Biochemist: The target is a NUDIX domain-containing protein from Geminicoccus: MRPGRPRHFEVLERQEVWRGFFRAEHLRIRHERFSGGEVECARELWRQRAAVAVLPYDPATDRVLLVEQFRAGAIESPEGPWVLEAIAGMIDGADGAEETARRESLEEAGLVLDHLEEVAEFLSSPGCTTERVHVFLGLATLPEQGAVFGLAHEGEDILTHVMSFEAAMAGLAERRILGVTALIGLQALALRRPALRAARPAASALPSPVAAD

The starting minibinder is: SMSREALAEAFKTLASILRRYGLSEEEVRQVEREVFAVKDAMGDRFDVLTARALFKEYIERAKAAQ

Backbone model:
């Protein structure tokens, strides 16, 4: 009799094999197989806090903001290690995902978000990391051009890029934008963009209303 | 323009950042007083861009004092 769906697993051993900014573990696991019976395996696991990603969008001007930064994981990438992404940061302490998203947007891009909506959630690479990412669209009035953010003495150096939605989607299609948070955020925005554009009066053509907000 | 309520909500984010950089509650309250004094002085001319410029300055001061 074949099982309908595997349910049982057990972590037999968990050893911390690295402690730095990340914690790495070596696990020995036993779990049920789809074909029946069980298997034991060894896995290397990077333990990471959950994170947020924020794609800022300005529906009045139809523009997005992306961040560019050096990423050690892309040093050997043919496209190079400066990667375009959504704003991102780890959830830490007692903060929730939304509070983290607002904090990272202000700190990394100087943005105060008008509205924030979670639009996706993903596991980055569940074969080897615990990382879970909550992806938000953040409505904001965007500046006319990008700027540099971050603390030099902490090694943080972030360039913001403000571009039209059309230019950003072209960047995805042409594989110039490879950050997964930007990929997921822009695709989620594409699904929601018509409603977001319709909710902002195009006829005013002003950067903001004259009346008090 | 940016309402007083919207500024108060946005200030919670700034306060969280400032505390993480080690400002005391008294120092955070002083920053709050300064921010709202600018809002009161500018009235309807205080908009989200004004808030961003102020917030950026306070964040940079807090980071530099680390």
């Amino acid at each position: 009799m074949r099982p309908g769906r595997p349910r049982h697993f057990e972590v037999l051993e968990r050893q911390e094999v690295w402690r730095g900014f990340f914690r790495a573990e070596h696990l020995r696991i036993r779990h049920e197989r789809f074909s029946g019976g069980e298997v034991e395996c060894a896995r290397e696991l990077w333990r990471q806090r959950a994170a947020v990603a924020v794609l800022p969008y300005d529906p009045a001007t139809d523009r997005v903001l992306l961040v560019e930064q050096f990423r050690a994981g892309a040093i050997e990438s043919p496209e190079g290690p400066w990667v375009l992404e959504a704003i991102a940061g780890m959830i830490d302490g007692a903060d929730g995902a939304e509070e983290t998203a607002r904090r990272e947007s202000l700190e990394e891009a100087g943005l105060v978000l008008d509205h924030l909506e979670e639009v996706a959630e993903f596991l980055s690479s569940p074969g080897c990391t615990t990382e879970r990412v909550h992806v938000f669209l953040g409505l904001a009035t965007l500046p006319e051009q990008g700027a540099v953010f971050g603390l030099a003495h902490e090694g943080e150096d972030i360039l913001t890029h403000v571009m039209s939605f059309e230019a950003a989607m072209a960047g995805l299609a042409e594989r110039r934008i490879l950050g997964v948070t930007a990929l997921i955020g822009l695709q989620a925005l594409a699904l929601r963009r018509p409603a977001l554009r319709a909710a902002r009066p195009a006829a005013s053509a002003l950067p903001s209303p004259v009346a008090a907000d | 323009s940016m309402s007083r309520e919207a500024l108060a909500e946005a200030f919670k984010t700034l306060a969280s950042i400032l505390r993480r950089y080690g400002l005391s509650e008294e120092e955070v309250r002083q920053v709050e007083r300064e921010v709202f004094a600018v809002k009161d002085a500018m009235g309807d001319r205080f908009d989200v861009l004004t808030a961003r410029a102020l917030f950026k300055e306070y964040i940079e001061r807090a980071k530099a004092a680390q």

Structural biologist: All structures and binding outcomes here are predictions, with no measurements behind them.

Biochemist: What do the binder substitutions I17D and R20W do?

Structural biologist: In helix 1, I17 rests against target R103 and L106, while R20 touches R103 and forms salt bridges with target D92 and D95. The predicted effect is negative. No reliable pose emerges, possibly because both hydrophobic packing and charge pairing are sacrificed.

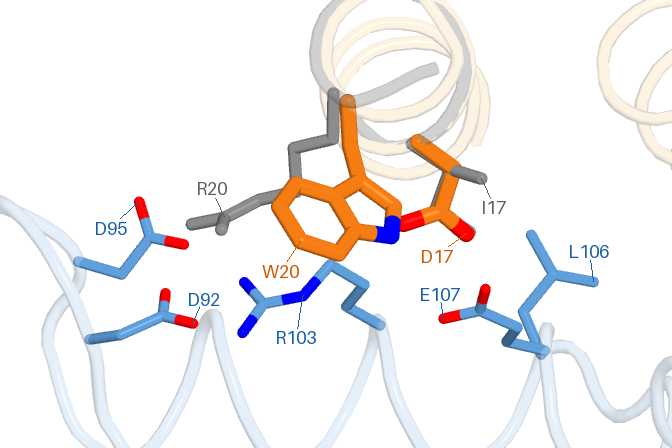
I17D and R20W overlaid on the earlier pose near target D92, D95, R103 and L106, with old side chains gray, new ones orange and target residues blue. These views use one predicted model apiece and draw its polar contacts as dashes; a bond that most other predictions lack is treated as absent in the text.

Biochemist: And S1N with R52I?

Structural biologist: S1 has no lasting contact; R52, in helix 3, meets target G110 and L111 and hydrogen-bonds to the T141 backbone. This is a predicted loss. Binder V48 picks up T141, but I52 retains only G110. Isoleucine's side chain cannot hydrogen-bond, which may matter here.

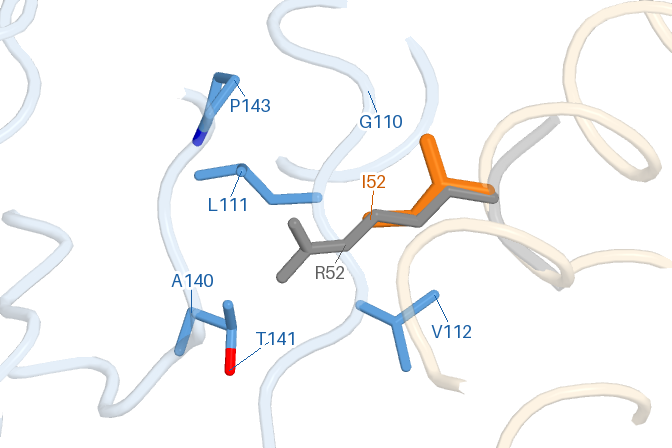
R52I beside target G110, L111 and T141.

Biochemist: What about S3T and T13E?

Structural biologist: Loop residue S3 has no consistent partner, whereas T13 nestles against target R102, R103 and L106. The predicted loss is large. The binder's placement becomes uncertain; glutamate may fit poorly despite the nearby arginines.

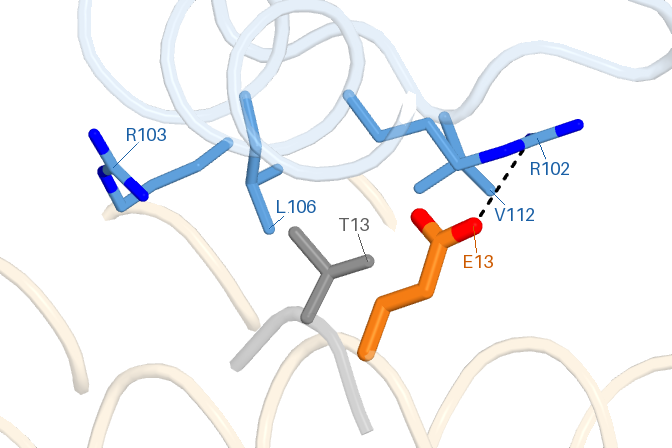
T13E near target R102, R103 and L106.

Biochemist: Suppose T13I comes with I17R?

Structural biologist: Both original residues touch target R103 and L106, and T13 also reaches R102. This candidate is far inferior by the score. It has no dependable pose, though repulsion between binder R17 and target R103 is a plausible contributor.

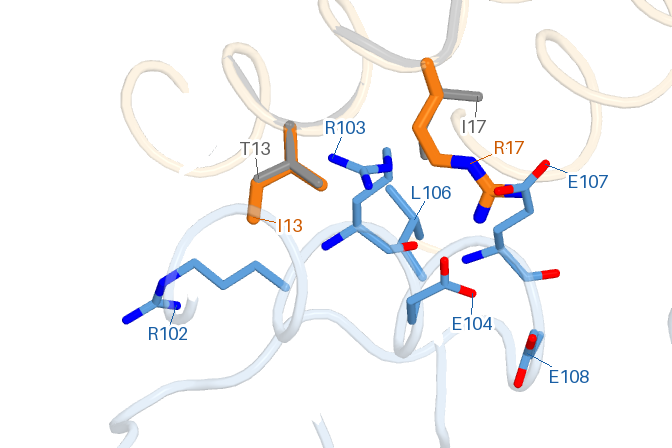
T13I and I17R superimposed on the earlier pose, by target R102, R103 and L106.

Biochemist: How about T13L with F55A?

Structural biologist: T13 sits on that same target helix, and F55 covers target L106 and V112. The predicted effect is strongly negative. No convincing arrangement appears, perhaps because alanine cannot replace the ring's hydrophobic surface, although L13 could share the blame.

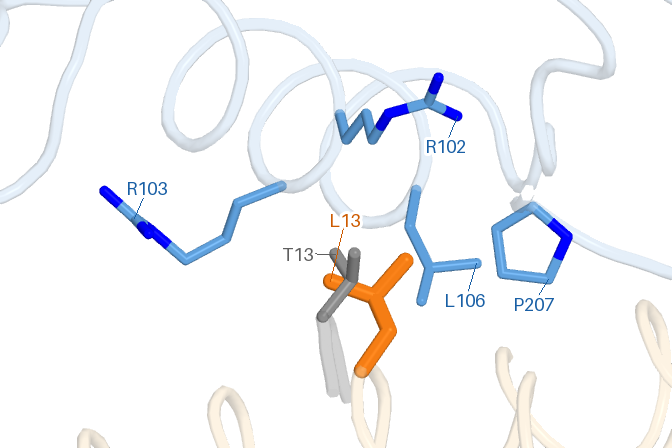
T13L with target R102, R103 and L106.

Biochemist: And I17D paired with R20N?

Structural biologist: I17 supplies packing against target R103 and L106, and R20 the bridges to D92 and D95. A large predicted loss follows. The pose is again unresolved; I suspect aspartate suits the nonpolar contact poorly, while neutral asparagine cannot pair charges.

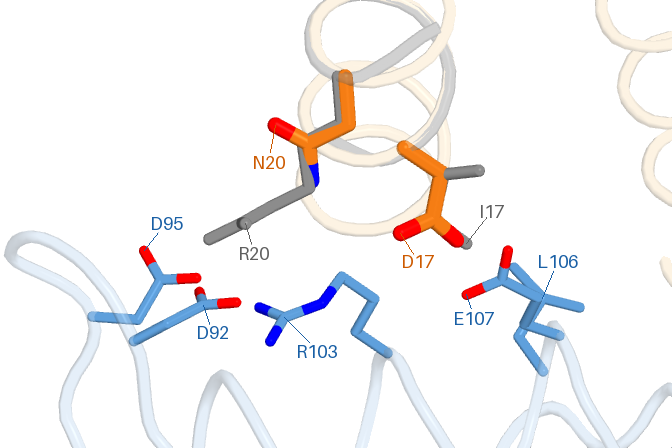
I17D and R20N laid over the earlier pose, near target D92, D95, R103 and L106.

Biochemist: What happens with S3Q and L14M?

Structural biologist: S3 makes no regular contact, and L14 only grazes target L106. The candidate is inferior by the score. The replacements behave much the same, but binder I59 loses L106, perhaps through a small packing shift.

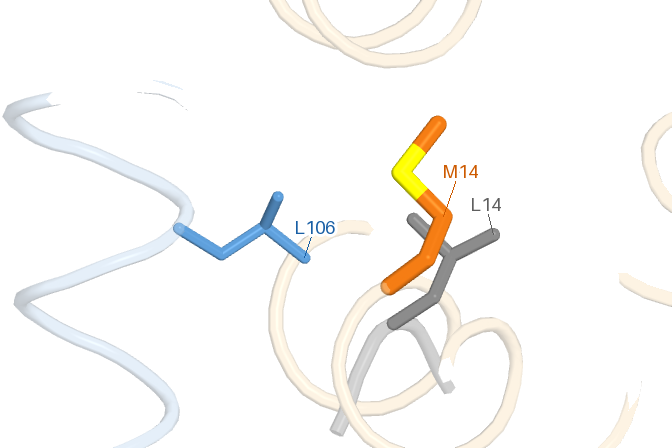
L14M beside target L106.

Biochemist: How do E26A and K56R fare?

Structural biologist: E26, in helix 2, has no stable target partner, and K56 just brushes target F149. Together they give a predicted gain and enter the working design. A26 stays unengaged, while R56 lies against F149 and hydrogen-bonds to the target's V148 backbone. Arginine's broad, hydrogen-donating tip may explain this, although neither substitution appears alone.

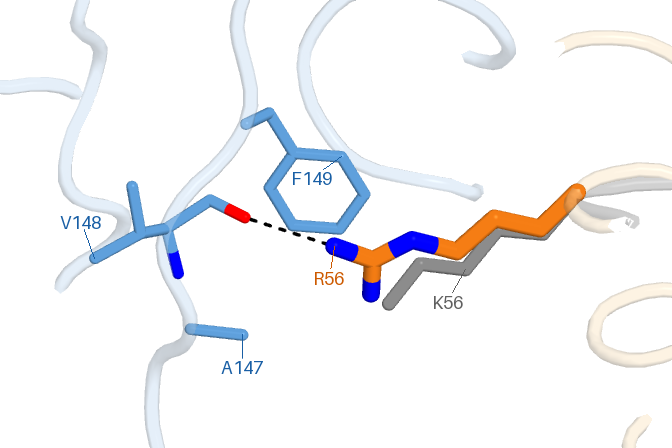
K56R alongside target A147, V148 and F149.

Biochemist: What about adding D47S and R52Q?

Structural biologist: Loop residue D47 lacks a persistent contact; R52 touches target G110 and L111 and bonds to the T141 backbone. The predicted gain is large, so both carry forward. S47 remains unengaged. Q52 keeps the old contacts and adds packing and a backbone hydrogen bond with target V112. Binder V48 and L49 now meet target T141, and binder Y21 leans on target E107. The shorter amide, both donor and acceptor, probably lets the surfaces settle together, though D47S may contribute.

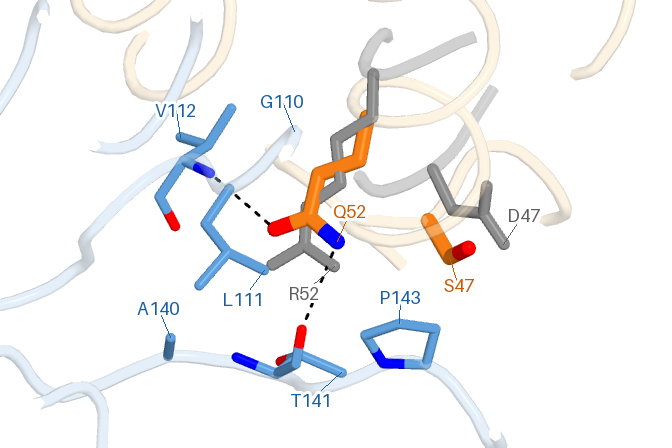
R52Q and D47S with target G110, L111, V112 and T141.

Biochemist: From there, what do R20N and V48H do?

Structural biologist: R20 pairs with target D92 and D95, and V48 rests on target T141. The predicted effect is negative. H48 gains a hydrogen bond to target D114, but N20 merely skims target R103. Binder Y21 loses its packing on target E107, and binder K63 its salt bridge to target E156. The lost bridges likely outweigh the new bond.

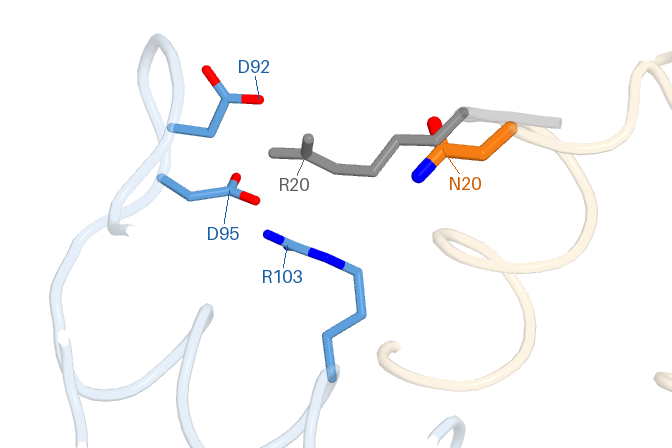
R20N near target D92, D95 and R103.

Biochemist: And L14F with V48N?

Structural biologist: L14 lightly contacts target L106, while V48 meets target T141. By the score, this is far inferior. F14 presses against L106, and N48 keeps T141 while bonding to target D114. However, binder T13 loses L106, suggesting that the ring disturbs an existing fit.

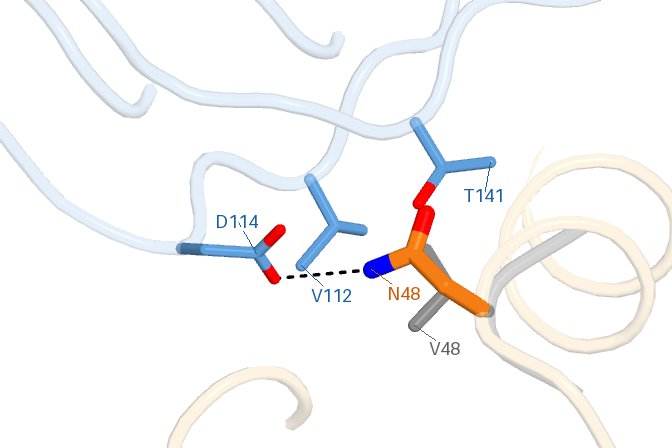
V48N among target V112, D114 and T141.

Biochemist: What comes of T13W and R56E?

Structural biologist: T13 touches target R102, R103 and L106; R56 engages target V148 and F149. There is a large predicted loss. W13 keeps R102 but trades R103 and L106 for target E99, and E56 retains only F149. Tryptophan may be too bulky, and glutamate cannot donate arginine's hydrogen bond.

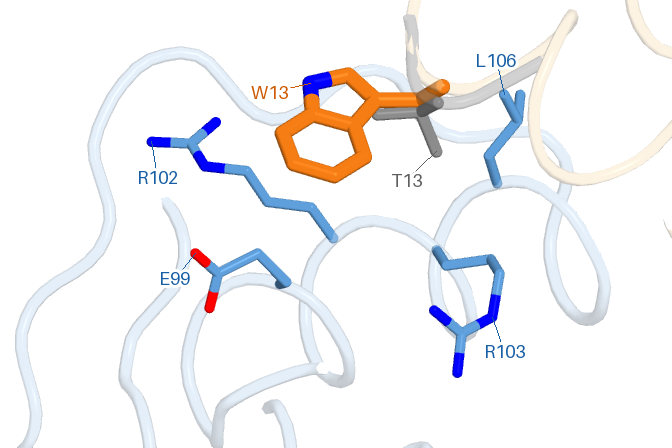
T13W by target E99, R102, R103 and L106.

Biochemist: How about R20A with K63E?

Structural biologist: R20 bridges to target D92 and D95; K63 touches target L151 and pairs with E156. The predicted effect is strongly negative. The binder adopts another pose, with A20 against target E144 and E63 unpartnered. Losing charge anchors on both helices plausibly allows the move.

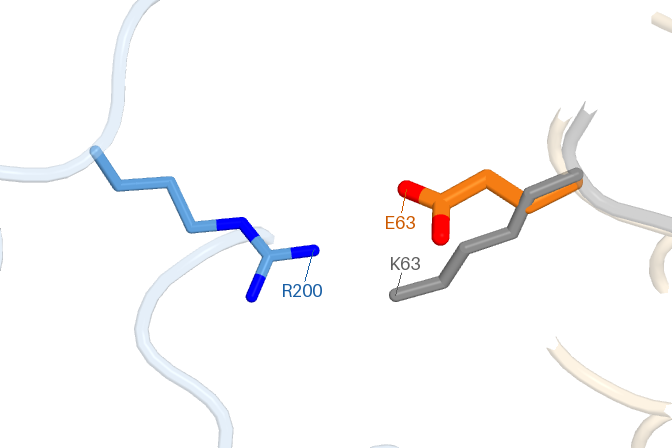
K63E and target R200, with the old binder laid onto the new pose.

Biochemist: And Q52R together with A64R?

Structural biologist: Q52 bonds to the target backbone at V112 and T141, while A64 hardly reaches target L151. The result is a large predicted loss. R52 gives up V112, R64 finds no steady partner, and binder Y21 and L49 lose packing. This supports glutamine at 52, though a second substitution again clouds the attribution.

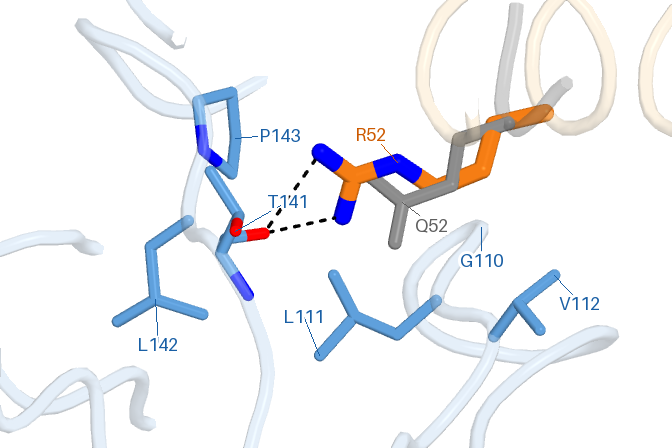
Q52R next to target G110, L111, V112 and T141.

Biochemist: What about T13E with R20N?

Structural biologist: T13 lies against target R102, R103 and L106, and R20 reaches target D92 and D95. The candidate proves far inferior by the score. E13 holds only R102 and N20 has no lasting contact, so helix 1 probably loses much of its grip.

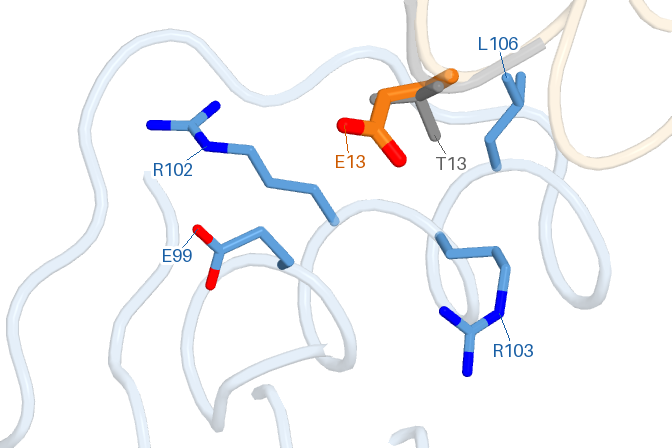
T13E amid target E99, R102, R103 and L106.

Biochemist: And A10S with E60Y?

Structural biologist: A10 contacts target V112, and E60 grazes target G150 and L151. The prediction is essentially unchanged, and the working design stays. S10 preserves the V112 contact and Y60 settles on L151; the contacts don't explain why that extra packing brings nothing.

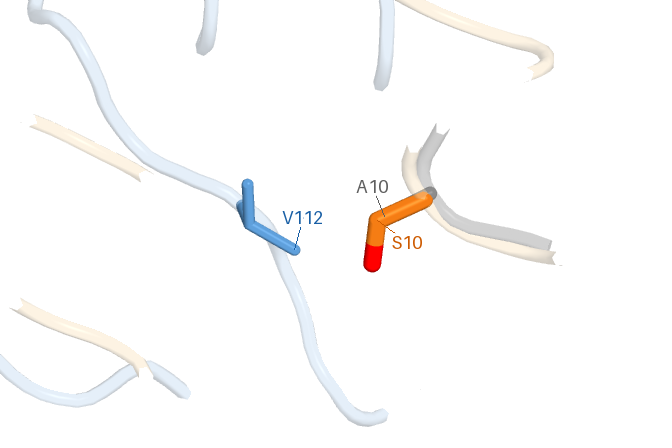
A10S beside target V112.

Biochemist: Which design comes out best overall?

Structural biologist: The one carrying E26A, D47S, R52Q and K56R, far superior to the start by the score and with a confidently predicted interface: SMSREALAEAFKTLASILRRYGLSEAEVRQVEREVFAVKDAMGDRFSVLTAQALFREYIERAKAAQ

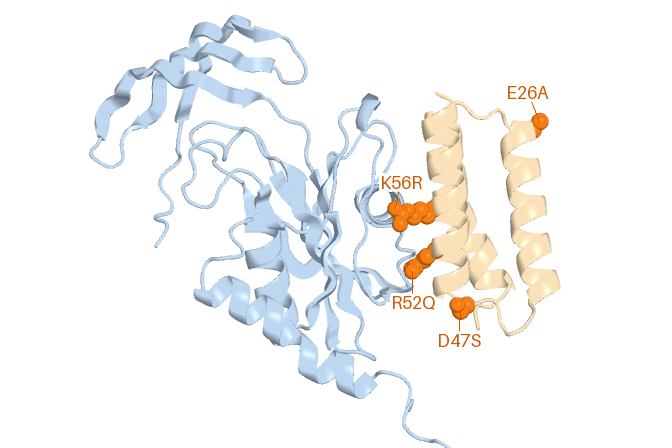
The whole final complex, with the target pale blue, the binder pale orange and side chains that differ from the start as orange spheres.

Biochemist: So what does this target want from a binder?

Structural biologist: On binder helix 1, the predictions favor compact T13 and hydrophobic I17 against target R103 and L106, positive R20 for target D92 and D95, and Y21 hydrogen-bonding to target E107.

On helix 3, they favor side chains that bond to the target's loop backbone: Q52 to V112 and T141, and R56 to V148. Nonpolar binder residues surround these, with V48 and L49 on target T141, and F55 and I59 on target L106. Positive K63 complements target E156.

They disfavor larger or acidic residues at binder position 13, charge at 17, extra bulk at 14, arginine or isoleucine at 52, and removing the ring at 55 or the positive charges at 20, 56 and 63. Since substitutions come in pairs, each preference is an inference, but new contacts seem not to pay when established ones are lost.